# Mutating a minibinder against thioredoxin

The target is thioredoxin from the Methanomada group.

Target sequence: MSKVKIELFTSPMCPHCPAAKRVVEEVANEMPDAVEVEYINVMENPQKAMEYGIMAVPTIVINGDVEFIGAPTKEALVEAIKKRL

Starting binder: SSWVADLFKYLRKNLSKETMEILQLQAYANGFSAGNPREDMEKVLEAMKKDDRRAWREARRVFREFVALAEAQQAKQQQ

The two are predicted to dock like this:
Amino acid sequence: MSKVKIELFTSPMCPHCPAAKRVVEEVANEMPDAVEVEYINVMENPQKAMEYGIMAVPTIVINGDVEFIGAPTKEALVEAIKKRL
Amino acid sequence: SSWVADLFKYLRKNLSKETMEILQLQAYANGFSAGNPREDMEKVLEAMKKDDRRAWREARRVFREFVALAEAQQAKQQQ
């Protein structure tokens, strides 16, 4: 069974991105065999964000699906991951 | 399912591809967030004005259309 892929899109000027990063890091640390995480700085690599149609940061993409716009709760993120396990 | 999600759908549907791409790049540069989207959109539009005035005119017009529609909808719900 392959891992669930989480892509967290952020930028340096993003006031809510630290909160999203903490939630994603916490979940990844609690579920290391279930998830893999990629952190994408939209200023350094805008092409992937544009392909997903992302405009706001933070945004979380799970297995290619834009799932959260804004920082989710830990519980919401875990639930979304479990749907894909 | 929010004002921000509705805004993005409207912009994608009503902006030219070129203007939408410019808007996205400015949103990234300015840290557009779901937490304060109206204020952040105004910051993005101001940045666009300095960068590409044709794209700015289109984006501002479409954003104003969305705001007017959203406000009209809210007024009907309060009747």

All structures and outcomes here are model predictions, not experimental results.

## 1. Phe8 and Phe32

Methionine in place of binder Phe8, with glycine in place of Phe32, is predicted to destabilize the complex. Originally, Phe8 in helix 1 covers target Met55, Ala56 and Ile69, while loop residue Phe32 lies against Met55 and Ala56 and pairs its backbone with target Val57. The variant cannot be placed reliably, so lost aromatic packing is only a plausible cause. The starting design remains the reference.

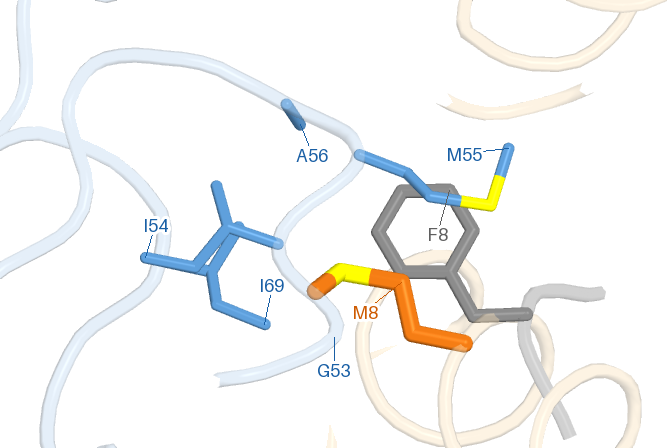
Methionine in place of Phe8 near target Met55, Ala56 and Ile69, with the old side chain gray, the new one orange and target residues blue. Only one of the repeated predictions is pictured each time, with dashes for its possible hydrogen bonds; the text follows the consensus of the predictions, so the two can differ.

## 2. Gln24

With methionine in place of Gln24, the prediction is a more stable complex. This helix 2 position trades a hydrogen bond to the target's Ile54 backbone for packing against Met50 and Met55, suggesting that this patch rewards a nonpolar partner. Binder Leu7 also reaches Met55, and Phe8 exchanges target Ala56 and Ile69 for Gly53. This variant becomes the reference.

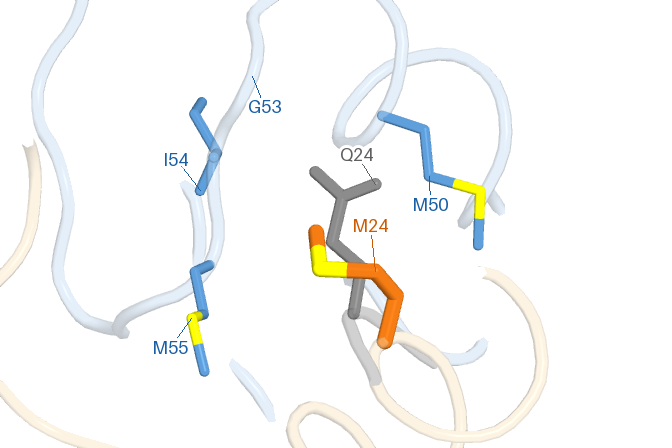
Methionine in place of Gln24, beside target Met50, Ile54 and Met55.

## 3. Ser33

Aspartate in place of Ser33 is predicted to destabilize the complex. The loop serine only grazes the target, whereas aspartate meets target Pro15 and hydrogen-bonds to His16. However, binder Leu7 and Met24 leave target Met55, and Leu25 leaves Met50, which may outweigh the gains here and elsewhere.

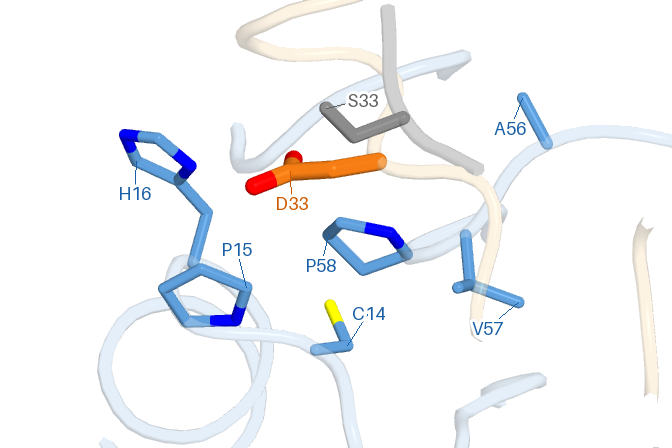
Aspartate in place of Ser33, near target Pro15, His16 and Val57.

## 4. Ala5 and Ser33

Combining arginine in place of Ala5 with aspartate in place of Ser33 lowers predicted stability. Arg5 reaches from helix 1 to target Ile69, where alanine had no lasting contact, and Asp33 again engages target Pro15 and His16. Both aspartate variants fare worse, perhaps because partly burying the charge costs more than its hydrogen bond returns.

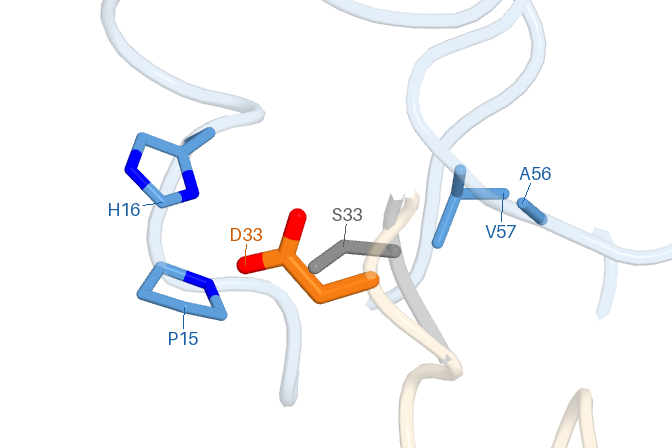
Aspartate in place of Ser33, with target Pro15, His16, Ala56 and Val57.

## 5. Tyr28 and Phe32

Leucine in place of Tyr28 and methionine in place of Phe32 are predicted to destabilize the complex greatly. Tyr28, on helix 2, spans target Val42, Pro46, Ala49, Met50 and Met55 and hydrogen-bonds to the Ile54 backbone. Leucine has no hydroxyl and reaches only Val42, Ile54 and Met55. Binder Met32 preserves phenylalanine's contacts, so position 28 is the likelier cause, though it is not isolated.

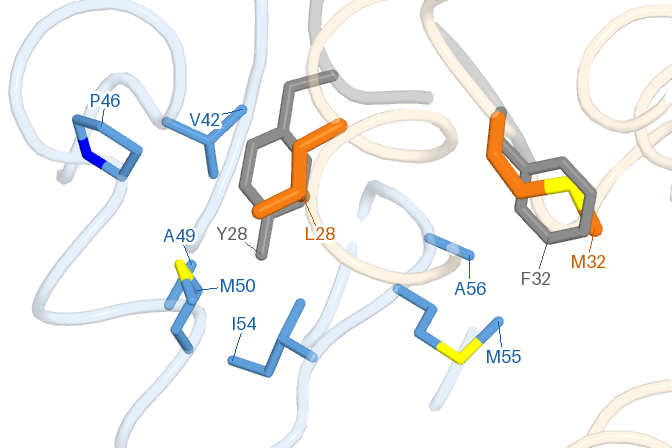
Leucine in place of Tyr28 and methionine in place of Phe32, with target Val42, Pro46, Ile54 and Met55.

## 6. Glu21

For aspartate in place of Glu21, a large destabilization is predicted. Glutamate on helix 2 only brushes target Met50; aspartate rests against it, while binder Leu7 loses target Met55 and Phe8 loses Gly53. A carboxylate beside methionine may be unfavorable, but the contacts hardly explain so large an effect.

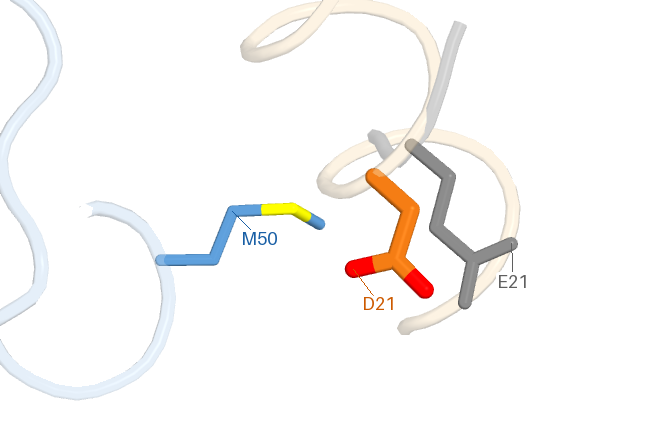
Aspartate in place of Glu21, beside target Met50.

## 7. Met24

Isoleucine in place of Met24 is predicted to destabilize the complex severely. Methionine bridges target Met50 and Met55, and no trustworthy arrangement emerges for its replacement. Hydrophobicity alone seems insufficient: a shorter, β-branched side chain may lack the reach and suit the helix less well.

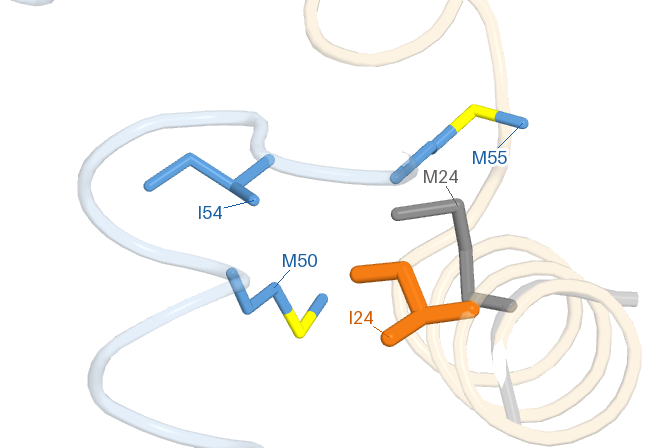
Isoleucine in place of Met24, with target Met50, Ile54 and Met55.

## 8. Phe32

Asparagine in place of Phe32 sharply reduces predicted stability. Packing against target Met55 and Ala56 disappears, along with the backbone bond to Val57. The binder shifts, its Leu11 leaving target Met55 and its Leu25 leaving Pro46 and Met50. A large nonpolar side chain probably anchors this loop for backbone pairing.

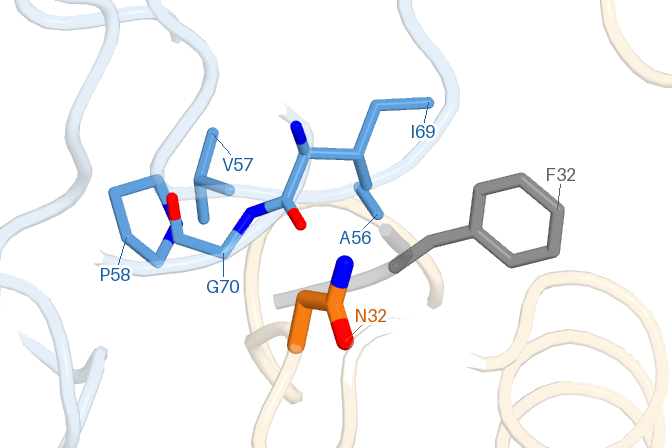
Asparagine in place of Phe32 near target Ala56 and Val57, with the old binder laid onto the new pose.

## 9. Ala5 and Asn30

Together, arginine in place of Ala5 and leucine in place of Asn30 are predicted to stabilize the complex. Arg5 only skims target Val66 and Ile69, and Leu30, like the asparagine, hardly reaches target Met13. These contacts explain little, although leucine may favor the folding of helix 2. Both mutations enter the reference.

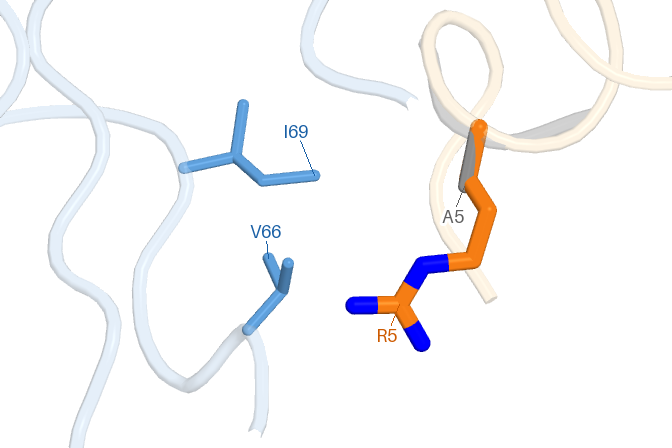
Arginine in place of Ala5, near target Val66 and Ile69.

## 10. Leu23

Methionine in place of Leu23 is predicted to destabilize the complex strongly. From helix 2 it presses on target Met55, which leucine only brushed. Helix 1 gains contact with target Glu67 and Ile69, but binder Leu7 loses Met55, Phe8 loses Gly53, and Tyr28 loses a hydrogen bond to target Ser11. The longer side chain may displace its neighbors.

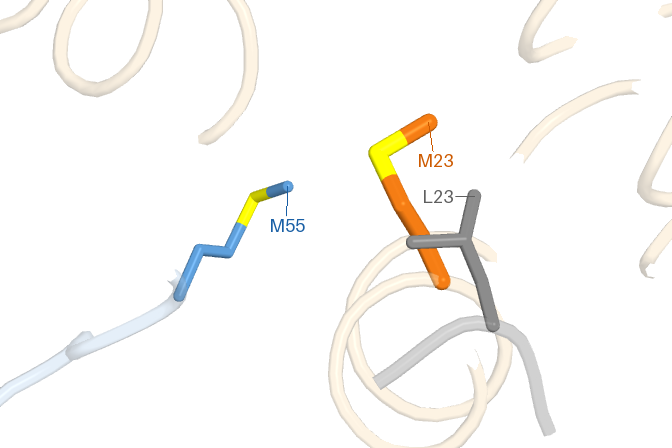
Methionine in place of Leu23, beside target Met55.

## 11. Phe8

With tryptophan in place of Phe8, the modelled complex is far less stable. Phenylalanine in the reference rests on target Gly53, and tryptophan extends to Ile54 and Met55 as well. The added contact does not explain the decline; possibly the bulkier ring fits only with strain.

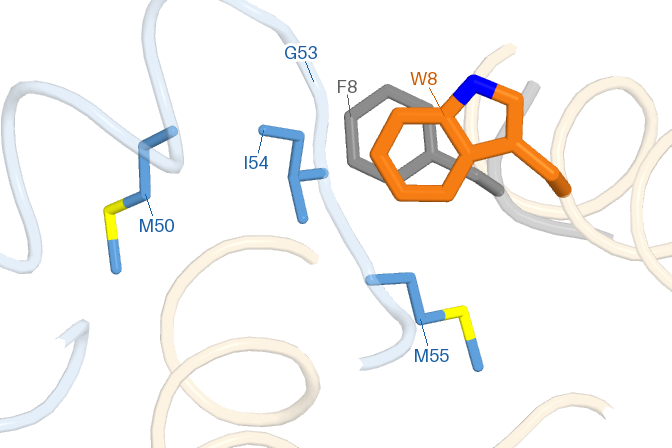
Tryptophan in place of Phe8, with target Gly53, Ile54 and Met55.

## 12. Phe8 and Leu25

Isoleucine in place of Phe8, paired with valine in place of Leu25, is predicted to destabilize the complex. Position 8 switches from target Gly53 to Met55, which binder Leu7 and Met24 release. On helix 2, the shorter Val25 loses target Pro46. Either mutation could be responsible.

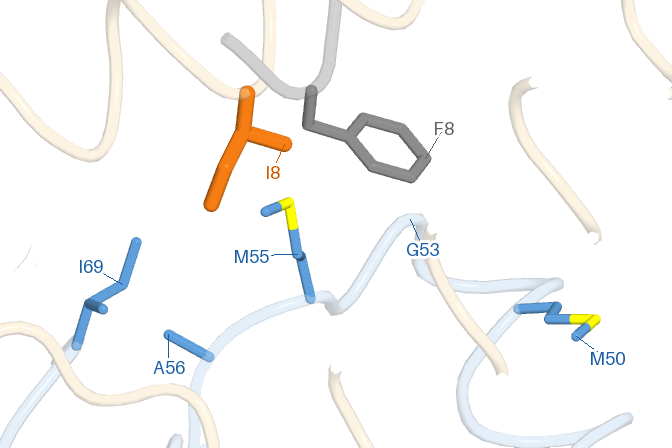
Isoleucine in place of Phe8, near target Gly53 and Met55.

## 13. Phe8 and Gly35

Valine in place of Phe8, paired with glutamine in place of Gly35, is predicted to stabilize the complex. Val8 keeps target Gly53 and adds Met55, while Gln35 gives the loop a contact with target His16 that glycine lacked. Binder Arg5 now hydrogen-bonds to the target's Val66 backbone and lies against Ile69, and binder Leu23 meets Met55. Compact valine may let helix 1 settle, but the credit cannot be divided. Both mutations carry forward into the reference.

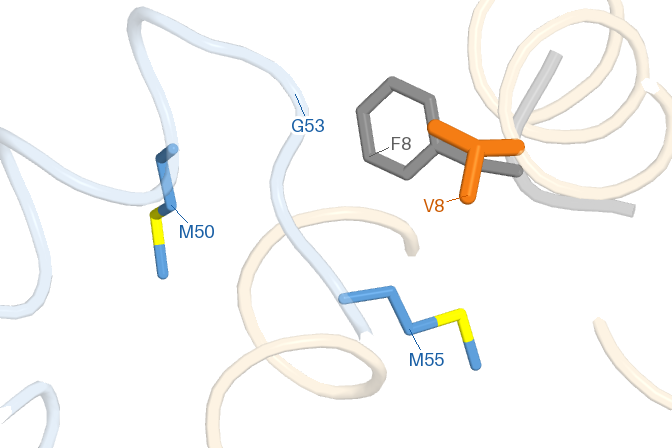
Valine in place of Phe8, with target Met50, Gly53 and Met55.

## 14. Arg5 and Met24

Glutamate in place of Arg5 and arginine in place of Met24 give a predicted loss of stability. Glu5 retains target Ile69 but not the bond to Val66, as expected of a side chain that cannot donate to a backbone carbonyl. Arg24 keeps target Met50 but exchanges Met55 for an Ile54 backbone bond, recalling the original glutamine. Both losses may matter.

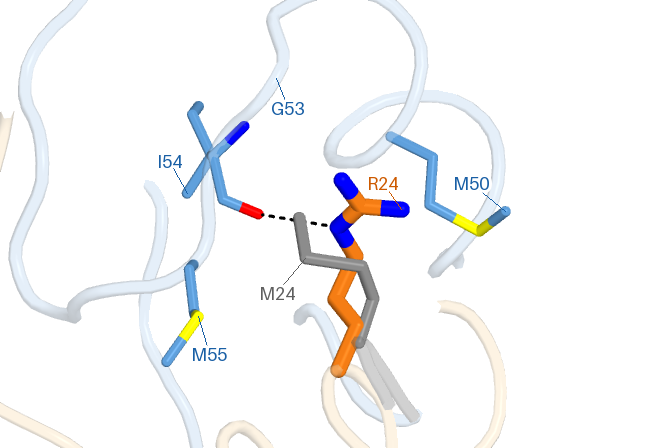
Arginine in place of Met24, beside target Met50, Ile54 and Met55.

## 15. Val8 and Arg12

Glycine in place of Val8 with asparagine in place of Arg12 is predicted to destabilize the complex greatly. Gly8 nearly loses touch with target Gly53 and Met55, and may loosen helix 1. On the same helix, Asn12 keeps Gly53 and adds a hydrogen bond to the target's Met50 backbone. That apparently cannot offset the lost packing, which includes binder Met24 against Met55.

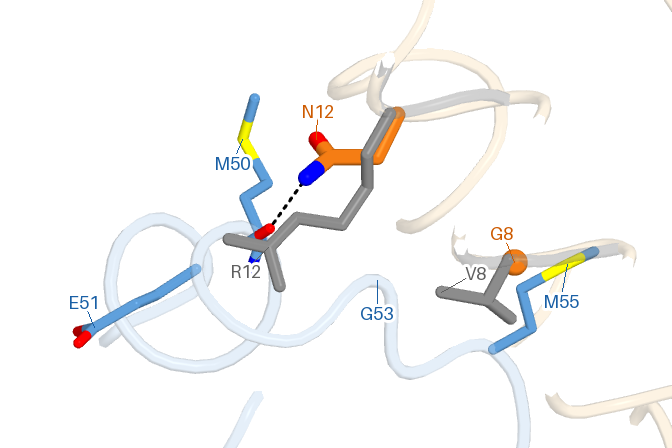
Glycine in place of Val8 and asparagine in place of Arg12 near target Met50, Gly53 and Met55, with the old binder laid onto the new pose.

## 16. Val8

With leucine in place of Val8, predicted stability falls. Leucine holds target Met55 but loses Gly53, while binder Arg5 gives up its bond to Val66 and binder Leu23 leaves Met55. This isolated mutation suggests that valine's compact shape matters.

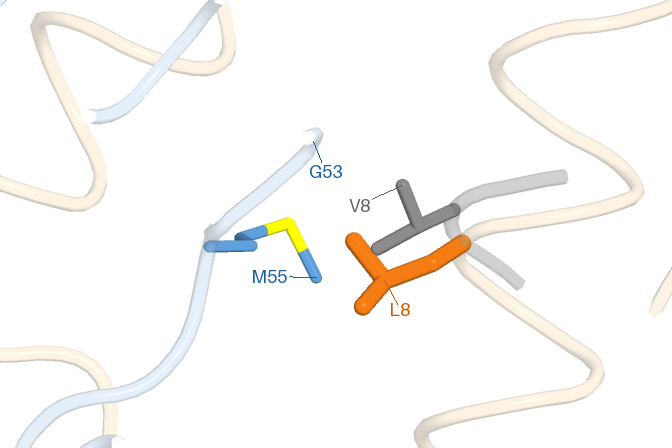
Leucine in place of Val8, beside target Gly53 and Met55.

## 17. Ser16 and Glu71

Proline in place of Ser16 and aspartate in place of Glu71 leave predicted stability essentially unchanged. Neither position, in a loop and helix 4 respectively, makes lasting contact with the target before or after, which probably explains the indifference. The reference is retained.

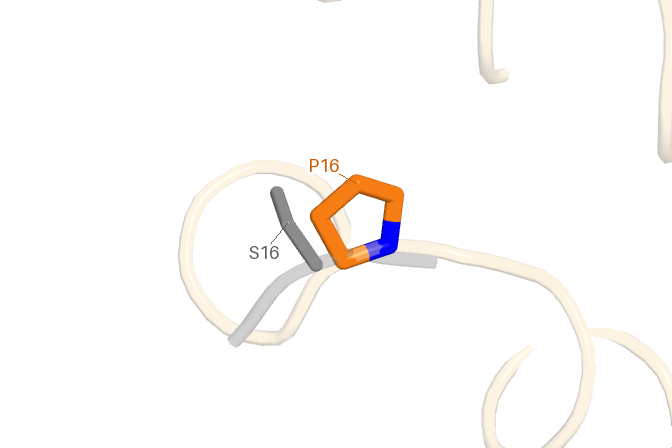
Proline in place of Ser16, with no target residue close enough to draw.

## The final design

Variant 13 is the best overall, with a predicted complex far more stable than the starting one and a confidently modelled interface. It carries Arg5, Val8, Met24, Leu30 and Gln35.

Final binder: SSWVRDLVKYLRKNLSKETMEILMLQAYALGFSAQNPREDMEKVLEAMKKDDRRAWREARRVFREFVALAEAQQAKQQQ

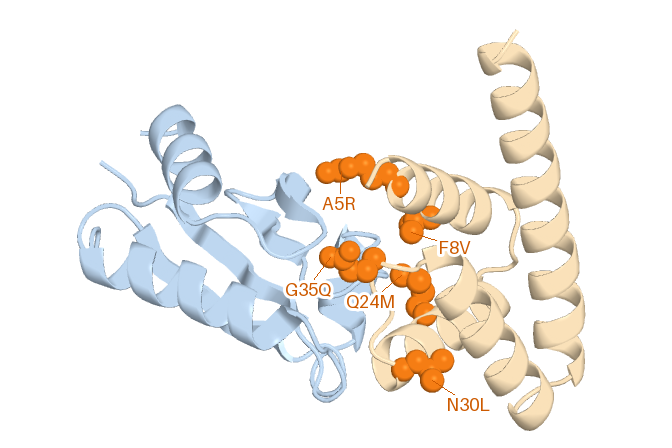
The final complex, with the target pale blue, the binder pale orange and side chains that differ from the start as orange spheres.

## What this target wants

The predictions favor a nonpolar cradle around target Met55, formed by binder Val8, Leu11, Leu23, Met24, Ala27, Tyr28 and Phe32. Position 24 does best with flexible methionine bridging target Met50 and Met55, and position 8 with compact valine. Tyr28 combines broad packing with hydrogen bonds to the target backbone, Leu25 covers target Pro46 and Met50, and a large nonpolar residue at 32 appears to support pairing with target Val57.

At the edges, the favored design sets Arg5 against target Val66 and Ile69, and Gln35 against His16, though neither these nor Leu30 is tested alone.

The predictions disfavor aspartate at binder positions 21 and 33, methionine at 23, isoleucine at 24, asparagine at 32, and tryptophan or leucine at 8. An added contact or hydrogen bond seldom pays when existing packing around target Met55 is lost.